# An antibody Fv against a DUF4248 domain-containing protein

A single helical glutamate stands out at the site on this DUF4248 domain-containing protein from Porphyromonadaceae: the starting antibody Fv reaches it through a salt bridge, a backbone hydrogen bond and nonpolar packing. All structures and binding outcomes described here are computed, not measured.

Target: MRTMKTPTQASCEVPPLEFRAYAVKELATLYFPHCEPGYAGRCLRRLIRRDPELLRQLQERGYRTRAHYLPPVAVQVLLEHLGTPQDFYEILRKS

Starting design: VH: QVQLVESGGGVAQPGRSLRLSCAASGFTFLFRNMHWVRQAPGKGLEWVAGIENDGSEKYYTDSVKGRFTISRDNSRSTLYLDINSLRAEDTAVYYCARPLSPISPSELGLWGLGTLVTVSS VL: DIQVTQSPSSLSAFVGDRVTITCRASQGISDNTNWYQQKPGRAPKLLISSGYSLGRGVPSRFTASGSGTHFTLTISSLQPEDFATYYCQQSQSRLKPAFGGGTKVDIK

Backbone model:
């Protein structure tokens, strides 16, 4: 068991994103690690829908609203807009 | 359709106060740190103030500390700059600017058109 | 606060020339420098970010290099539309950027 200086919520270790396609549900569990996978998927899709800048850039790289997968260039857009999953987790905690 | 629209500039006398506003649209304002950058006529860019996404930390250039207050209303997607004790050297175009990434270095990728503040006696 | 200086403050060159702009910081707490282009009467535009790829809209003739306290922007073949003032920007922290004084580029 690794001991970490962590916040009051459950600790998680998030692997770095690779340059490859990801399932939307797979990415969602990385960005929302404390959520059930189905719920995490809905959260990520809602976040994208509510951010017109992000949605437009993802759509330019092949994202469609009911897509199950993001190609590598779209994953890169997500990384640029949200940061790494660890970085984004910090943003959500502060909200 | 992503934009920042500044307002509240105008002519003011030294010692007076102004509030500048920046209305944000087309992105999730709560996720973004925000900045004010100014440019005196014929001069270069000067960073003035920055604020974290949740308003928890505020930063100022030395020349404005104690006189300027940056703030935000996340429910209205609006950034503010309260300028008190105006001085002639505060005459500038004030730009609202947003970083490219929510949590990365201050690469200011989105700018408004600016609002002019003129301080004259 | 970090002090950032740019040189030259202005320059004139012919179309097709290679142009280099230098940016120096008073202390090197960031390996990344951002470059902005500003045309008269317009807001600045982020041109190059060494921390993240922008990927869009920046002509390949613009390149940036450097580390520590010394950074350069190079325009490999100057074009008429490159008439503008260029600013480098470094950050002491994620929320305290510092701009250089600018370099005005005129086309002969």
């Amino acid at each position: 068991m690794r001991t970490m200086k962590t916040p009051t919520q459950a600790s998680c270790e998030v692997p770095p994103l690779e340059f490859r396609a990801y399932a939307v549900k797979e990415l969602a569990t990385l960005y929302f690690p404390h959520c059930e996978p189905g719920y995490a998927g809905r959260c990520l899709r809602r976040l994208i829908r509510r951010d017109p800048e992000l949605l437009r850039q993802l759509q330019e790289r092949g994202y469609r609203t009911r897509a199950h997968y993001l190609p590598p260039v779209a994953v890169q857009v997500l990384l640029e807009h949200l940061g790494t999953p660890q970085d984004f987790y910090e943003i959500l905690r502060k909200s | 359709q992503v934009q920042l629209v500044e307002s509240g500039g105008g002519v003011a006398q030294p010692g007076r106060s102004l509030r500048l506003s920046c209305a944000a649209s087309g992105f999730t304002f709560l996720f973004r740190n925000m900045h004010w950058v100014r440019q005196a006529p014929g001069k270069g860019l000067e960073w003035v103030a920055g604020i974290e996404n949740d308003g928890s930390e505020k930063y100022y250039t030395d020349s404005v500390k104690g006189r300027f207050t940056i703030s935000r209303d996340n429910s209205r997607s609006t950034l503010y700059l309260d300028i008190n004790s105006l001085r002639a050297e505060d005459t500038a175009v004030y730009y609202c600017a947003r970083p490219l990434s929510p949590i990365s270095p201050s690469e200011l990728g989105l700018w408004g058109l600016g609002t002019l503040v003129t301080v004259s006696s | 606060d970090i002090q950032v200086t740019q040189s030259p403050s202005s320059l004139s060159a012919f179309v097709g020339d290679r142009v280099t702009i230098t940016c120096r910081a008073s202390q090197g707490i960031s390996d990344n420098t951002n470059w902005y282009q500003q045309k008269p009467g317009r807001a600045p535009k982020l041109l190059i970010s060494s921390g993240y790829s922008l990927g869009r809209g920046v002509p390949s003739r613009f390149t940036a290099s450097g580390s520590g306290t010394h950074f350069t922007l190079t325009i490999s073949s100057l074009q008429p539309e490159d008439f503008a003032t260029y600013y480098c920007q470094q950050s002491q922290s994620r929320l305290k950027p510092a701009f250089g004084g600018g370099t005005k580029v005129d086309i002969k």

Numbering is sequential along each chain. Binder residues are marked VH or VL.

The glutamate, target E53, pairs with VH R98, bonds backbone to backbone with VH G26 and lies against VH V2. Nearby, VH T28 hydrogen-bonds to target D51 and VH R32 to target H81. VH F31 and VH P102 cover a largely hydrophobic patch formed by target L47, L82, F88 and I91, while VH E52 forms a salt bridge with target K94.

## VL Q92L + L95S

With VL Q92L + L95S, predicted binding suffers relative to the starting design. Neither CDR-L3 residue touches the target consistently beforehand, and the variant cannot be placed reliably, so the contacts offer no explanation.

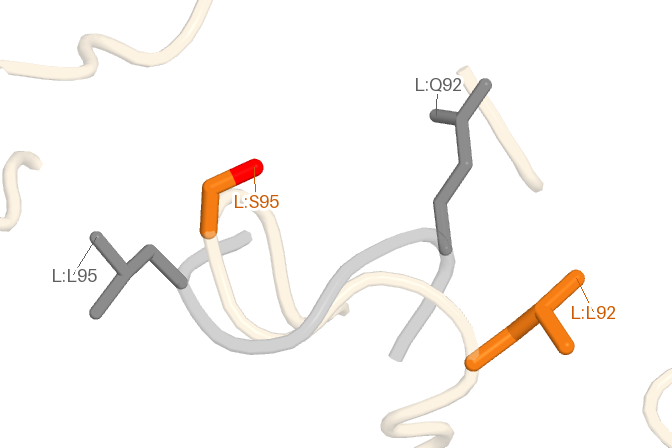
VL Q92L + L95S laid onto the earlier pose, with old side chains gray and new ones orange; target residues, otherwise blue, are too distant to appear. The close-ups each come from a single predicted structure, whose polar contacts are dashed; some don't hold up in repeat predictions, and the text doesn't count them.

## VH S56T + I103F

Incorporating VH S56T + I103F is predicted to reduce affinity. VH S56 only grazes target K94, while VH I103 in CDR-H3 rests against target D87. The variant has no dependable pose. A rigid aromatic ring may fit poorly beside that aspartate, but the two changes cannot be separated.

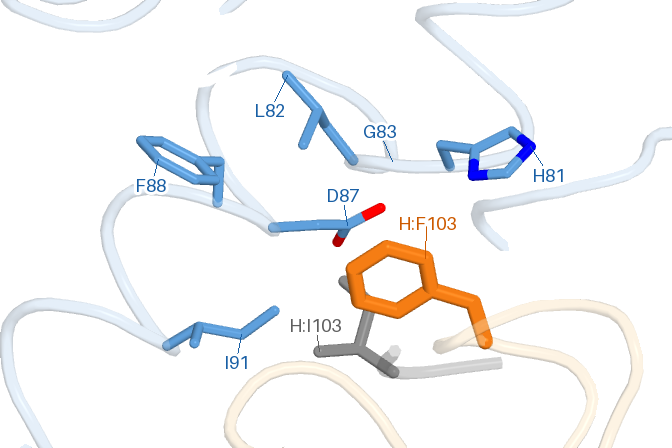
VH I103F with target H81, L82, G83, D87, F88 and I91.

## VL R94Y

VL R94Y destabilizes the modelled complex. The CDR-L3 arginine has no stable partner on the target, and the variant's placement is uncertain. Any effect of trading its charge for a ring is presumably indirect.

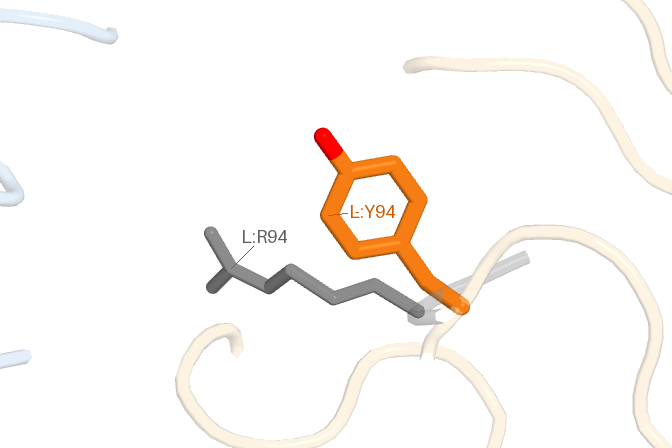
VL R94Y laid onto the earlier pose, with no target residue close enough to draw.

## VH N53H

If VH N53H is applied, predicted binding goes down. The CDR-H2 asparagine brushes target I91, K94 and S95. Histidine is larger, but without a trustworthy pose there is no sign that it fills this space usefully.

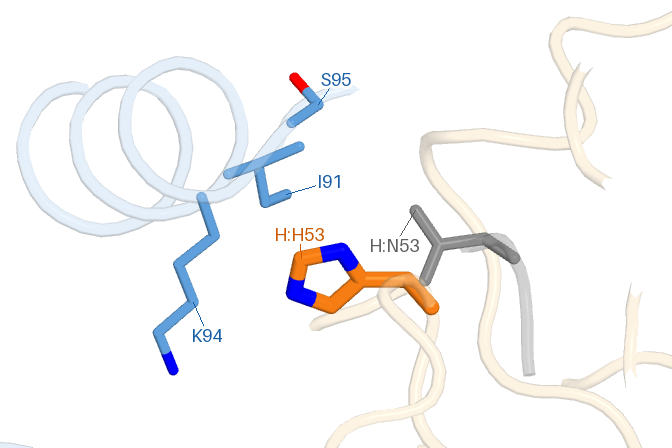
VH N53H with target I91, K94 and S95.

## VH S101N

Computed binding suffers with VH S101N. The CDR-H3 serine lightly touches target E80, and the variant settles into no clear pose. The longer amide may be hard to accommodate there.

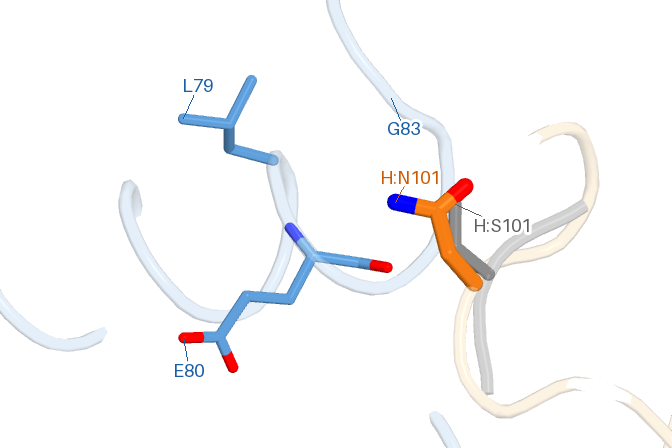
VH S101N laid onto the earlier pose, near target L79, E80 and G83.

## VH T28A + N53H + VL R94Y

Incorporating VH T28A + N53H + VL R94Y is expected to reduce affinity, and leaves the pose unresolved. Alanine lacks the hydroxyl that VH T28 in CDR-H1 can offer target D51. Both other changes are unfavorable alone, however, so the cost of removing it is unknown.

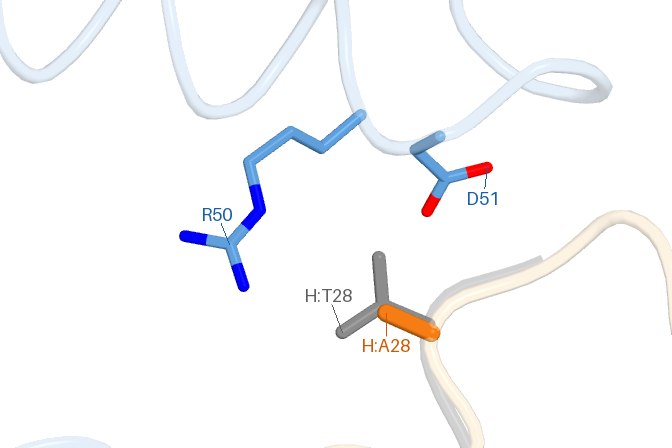
VH T28A laid onto the earlier pose, near target R50 and D51.

## VH F31L + N53H + P102V

VH F31L + N53H + P102V stabilizes the modelled complex and becomes the running best, with all three changes carried forward. VH L31 keeps the phenylalanine's contact with target F88 but gives up L47. VH V102 retains the proline's packing on target L82 and I91 but not H81. VH H53 now sits against target I91, which the asparagine only skimmed.

Branched aliphatic side chains plausibly suit this hydrophobic patch. Since VH N53H is unfavorable alone, its value may depend on its companions, and no single change can be credited.

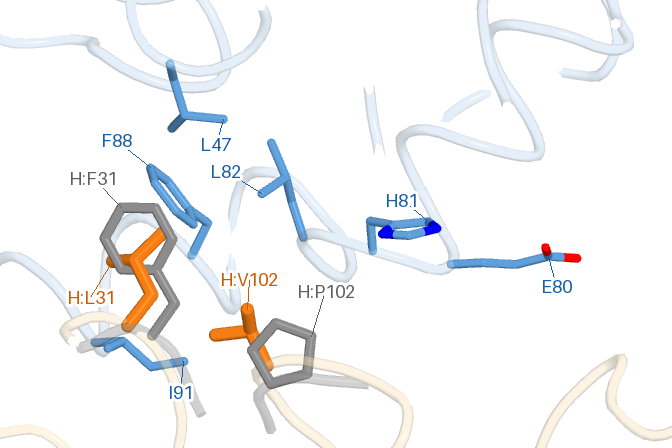
VH P102V and F31L with target L47, E80, H81, L82, F88 and I91.

## VH G26S + VL S53L + R56G

If VH G26S + VL S53L + R56G is applied, predicted binding falls sharply below the running best, and no reliable pose remains. Serine restricts the CDR-H1 backbone where VH G26 bonds to target E53. In CDR-L2, VL S53 has no regular contact, while VL R56 lies near the like-charged target R61 but also forms a salt bridge with target E80. Glycine removes the attraction along with the repulsion.

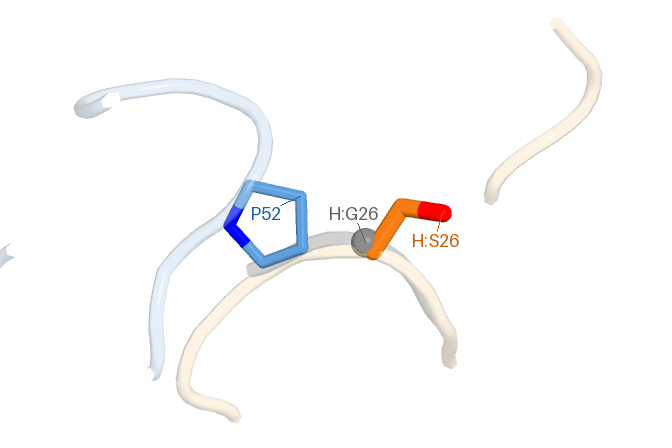
VH G26S laid onto the earlier pose, near target P52.

## VH G26V

With VH G26V alone, predicted binding suffers and the pose becomes uncertain. Glycine can adopt backbone angles that other residues disfavor, and its bond to target E53 may depend on that freedom or on the absence of a side chain.

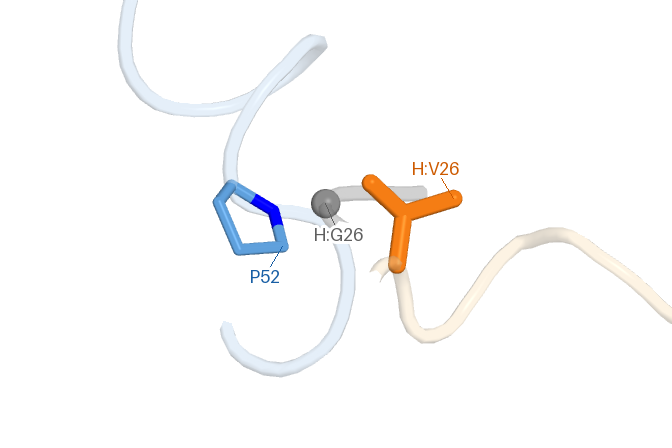
VH G26V laid onto the earlier pose, near target P52.

## VH V102I + VL S53Y

Incorporating VH V102I + VL S53Y is predicted to reduce affinity greatly, leaving no credible pose. VH V102 already fits against target L82 and I91, so an extra carbon could crowd them. The tyrosine may also contribute, although VL S53 has no lasting target contact.

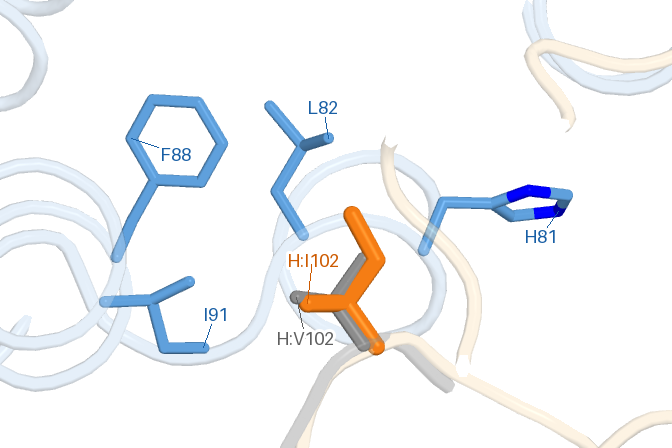
VH V102I laid onto the earlier pose, near target H81, L82, F88 and I91.

## VH H53L + VL S53H

VH H53L + VL S53H strongly destabilizes the modelled complex, whose geometry is no longer well defined. Leucine replaces the flat imidazole that lies against target I91. This variant also enlarges VL S53, as two earlier large predicted losses do, so the light-chain change could equally be responsible.

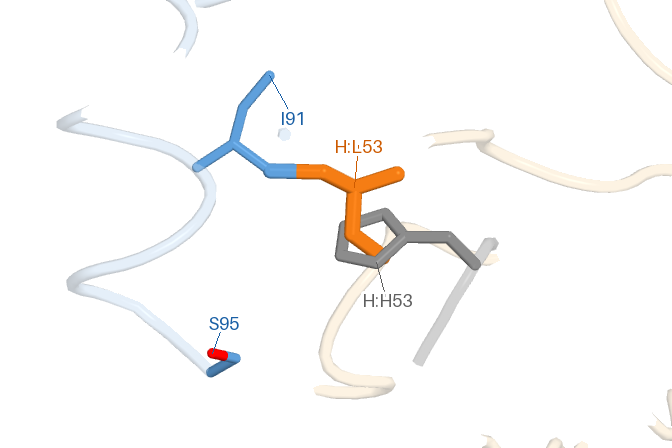
VH H53L with target I91 and S95.

## VL N32Y + Q92L

If VL N32Y + Q92L is applied, predicted binding goes up, and both changes enter the running best. Neither position, in CDR-L1 and CDR-L3 respectively, contacts the target steadily before or after. Instead the pose shifts: VH L31 gains target L82 and I91, VH V102 exchanges target L82 for E80, and VH I103 loses target G83.

The benefit appears indirect, perhaps through altered support for the heavy-chain loops. VL Q92L also occurs in the unfavorable pair with VL L95S, so it is not sufficient in every setting.

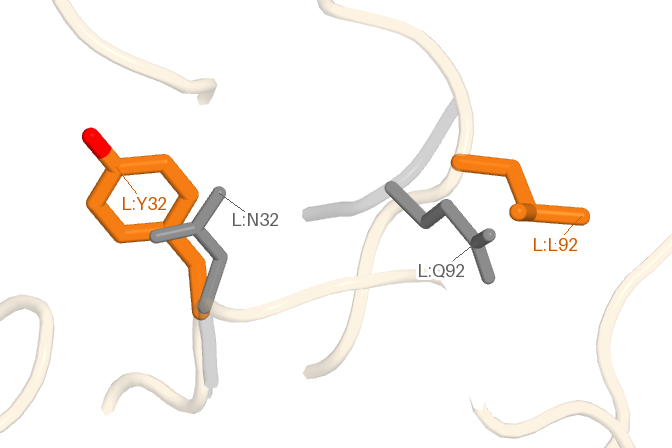
VL Q92L + N32Y, with the old binder laid onto the new pose and no target residue close enough to draw.

## VH T28D + S101G

Computed binding suffers heavily with VH T28D + S101G, and the variant cannot be positioned with confidence. In the running best, VH T28 bonds to target D51 through both backbone and side chain, and VH S101 lies against target E80. Aspartate probably repels D51, while glycine removes a side chain and may loosen CDR-H3. Either could account for the loss.

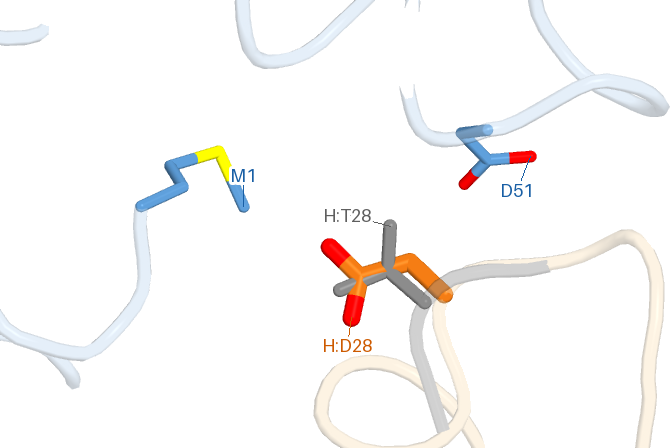
VH T28D laid onto the earlier pose, near target M1 and D51.

## VH D54I

Incorporating VH D54I is predicted to boost affinity, and the variant becomes the running best. By this stage the CDR-H2 aspartate makes only glancing contact with target K94. Isoleucine packs against that lysine, and the pose shifts. Lysine has a long hydrocarbon stem, and covering it apparently serves better here than offering a loosely placed opposite charge.

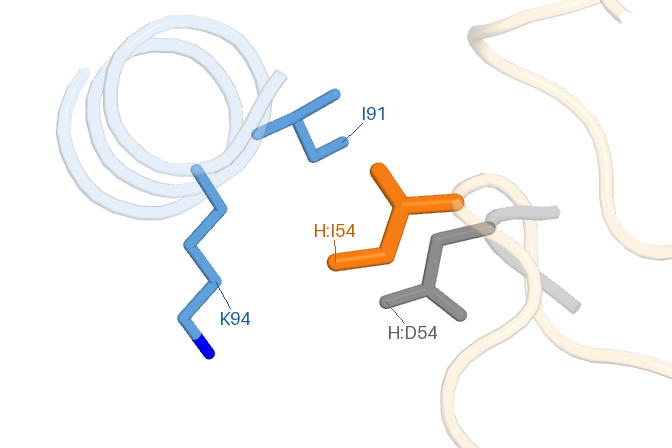
VH D54I with target I91 and K94.

## VH L31P + R32K + I103M

VH L31P + R32K + I103M destabilizes the modelled complex. VH P31 keeps target L82 and F88 but loses I91. VH K32 bonds to the backbone of target H81, whereas the arginine both bonds to H81 and forms a salt bridge with target E53. VH M103 only skims target L79 and E80, where isoleucine packs.

The pose shifts, bringing VH T28 onto target L82 and VH L30 onto target I91, but breaking the bond from VH G26 to target E53. The new packing seems insufficient to offset these losses.

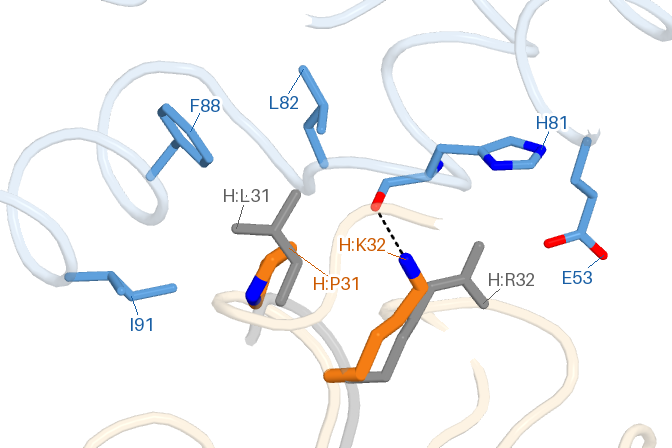
VH L31P and R32K with target E53, H81, L82, F88 and I91.

## VH G26M + F27W + R32Q

If VH G26M + F27W + R32Q is applied, predicted binding drops steeply, with no convincing pose. Methionine displaces the glycine bonded to target E53, tryptophan adds bulk where VH F27 just reaches target D51, P52 and E53, and glutamine cannot form the arginine's salt bridge. All three plausibly disturb the same stretch of the site.

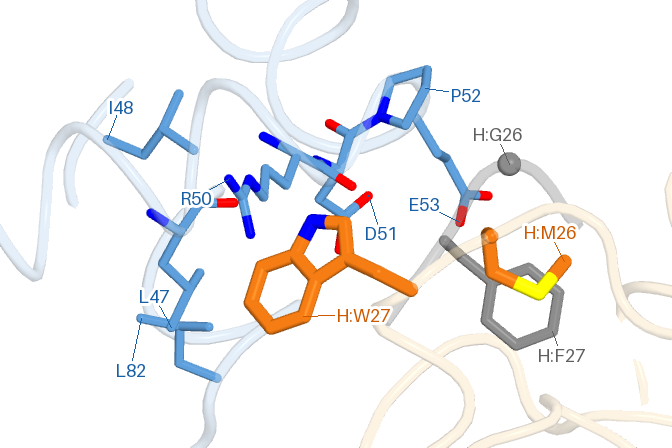
VH F27W and G26M laid onto the earlier pose, near target L47, I48, R50, D51, P52, E53 and L82.

## The overall best design

The best design carries VH F31L + N53H + D54I + P102V and VL N32Y + Q92L. Its predicted binding is far better than that of the starting design, though the modelled interface is only moderately certain.

Final design: VH: QVQLVESGGGVAQPGRSLRLSCAASGFTFLLRNMHWVRQAPGKGLEWVAGIEHIGSEKYYTDSVKGRFTISRDNSRSTLYLDINSLRAEDTAVYYCARPLSVISPSELGLWGLGTLVTVSS VL: DIQVTQSPSSLSAFVGDRVTITCRASQGISDYTNWYQQKPGRAPKLLISSGYSLGRGVPSRFTASGSGTHFTLTISSLQPEDFATYYCQQSLSRLKPAFGGGTKVDIK

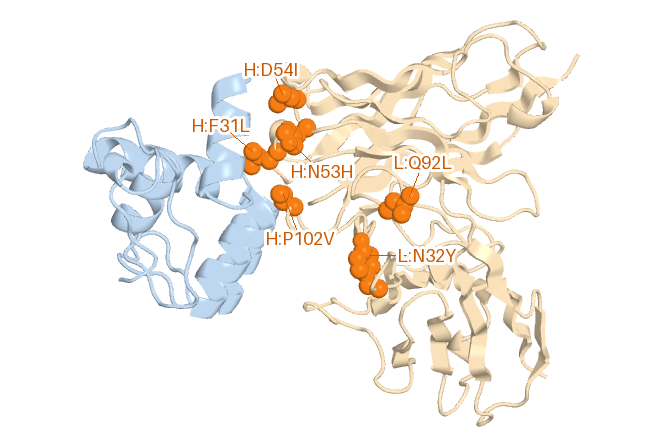
The final complex, with the target pale blue, the binder pale orange and side chains that differ from the start as orange spheres.

## What the predictions favor

VH carries nearly the whole interface. At the acidic end of the site, the predictions favor glycine at VH 26 and arginines at VH 32 and 98 for target E53, with threonine at VH 28 for target D51.

On the hydrophobic side, they favor leucine at VH 31 over target L82, F88 and I91, histidine at VH 53 against target I91 in that context, and isoleucine at VH 54 along target K94. In CDR-H3, VH S101, V102 and I103 gather around target E80, the first two hydrogen-bonding to its backbone. VL Y32 and L92 are favored as a pair without touching the target.

Single changes argue against valine at VH 26 and, in the starting design, asparagine at VH 101 and tyrosine at VL 94. Combined changes suggest, less directly, avoiding an acid opposite target D51, loss of VH R32, and larger side chains at VH 102 or VL 53. VL R56 remains near the like-charged target R56 and R61, but no variant shows a benefit from removing it.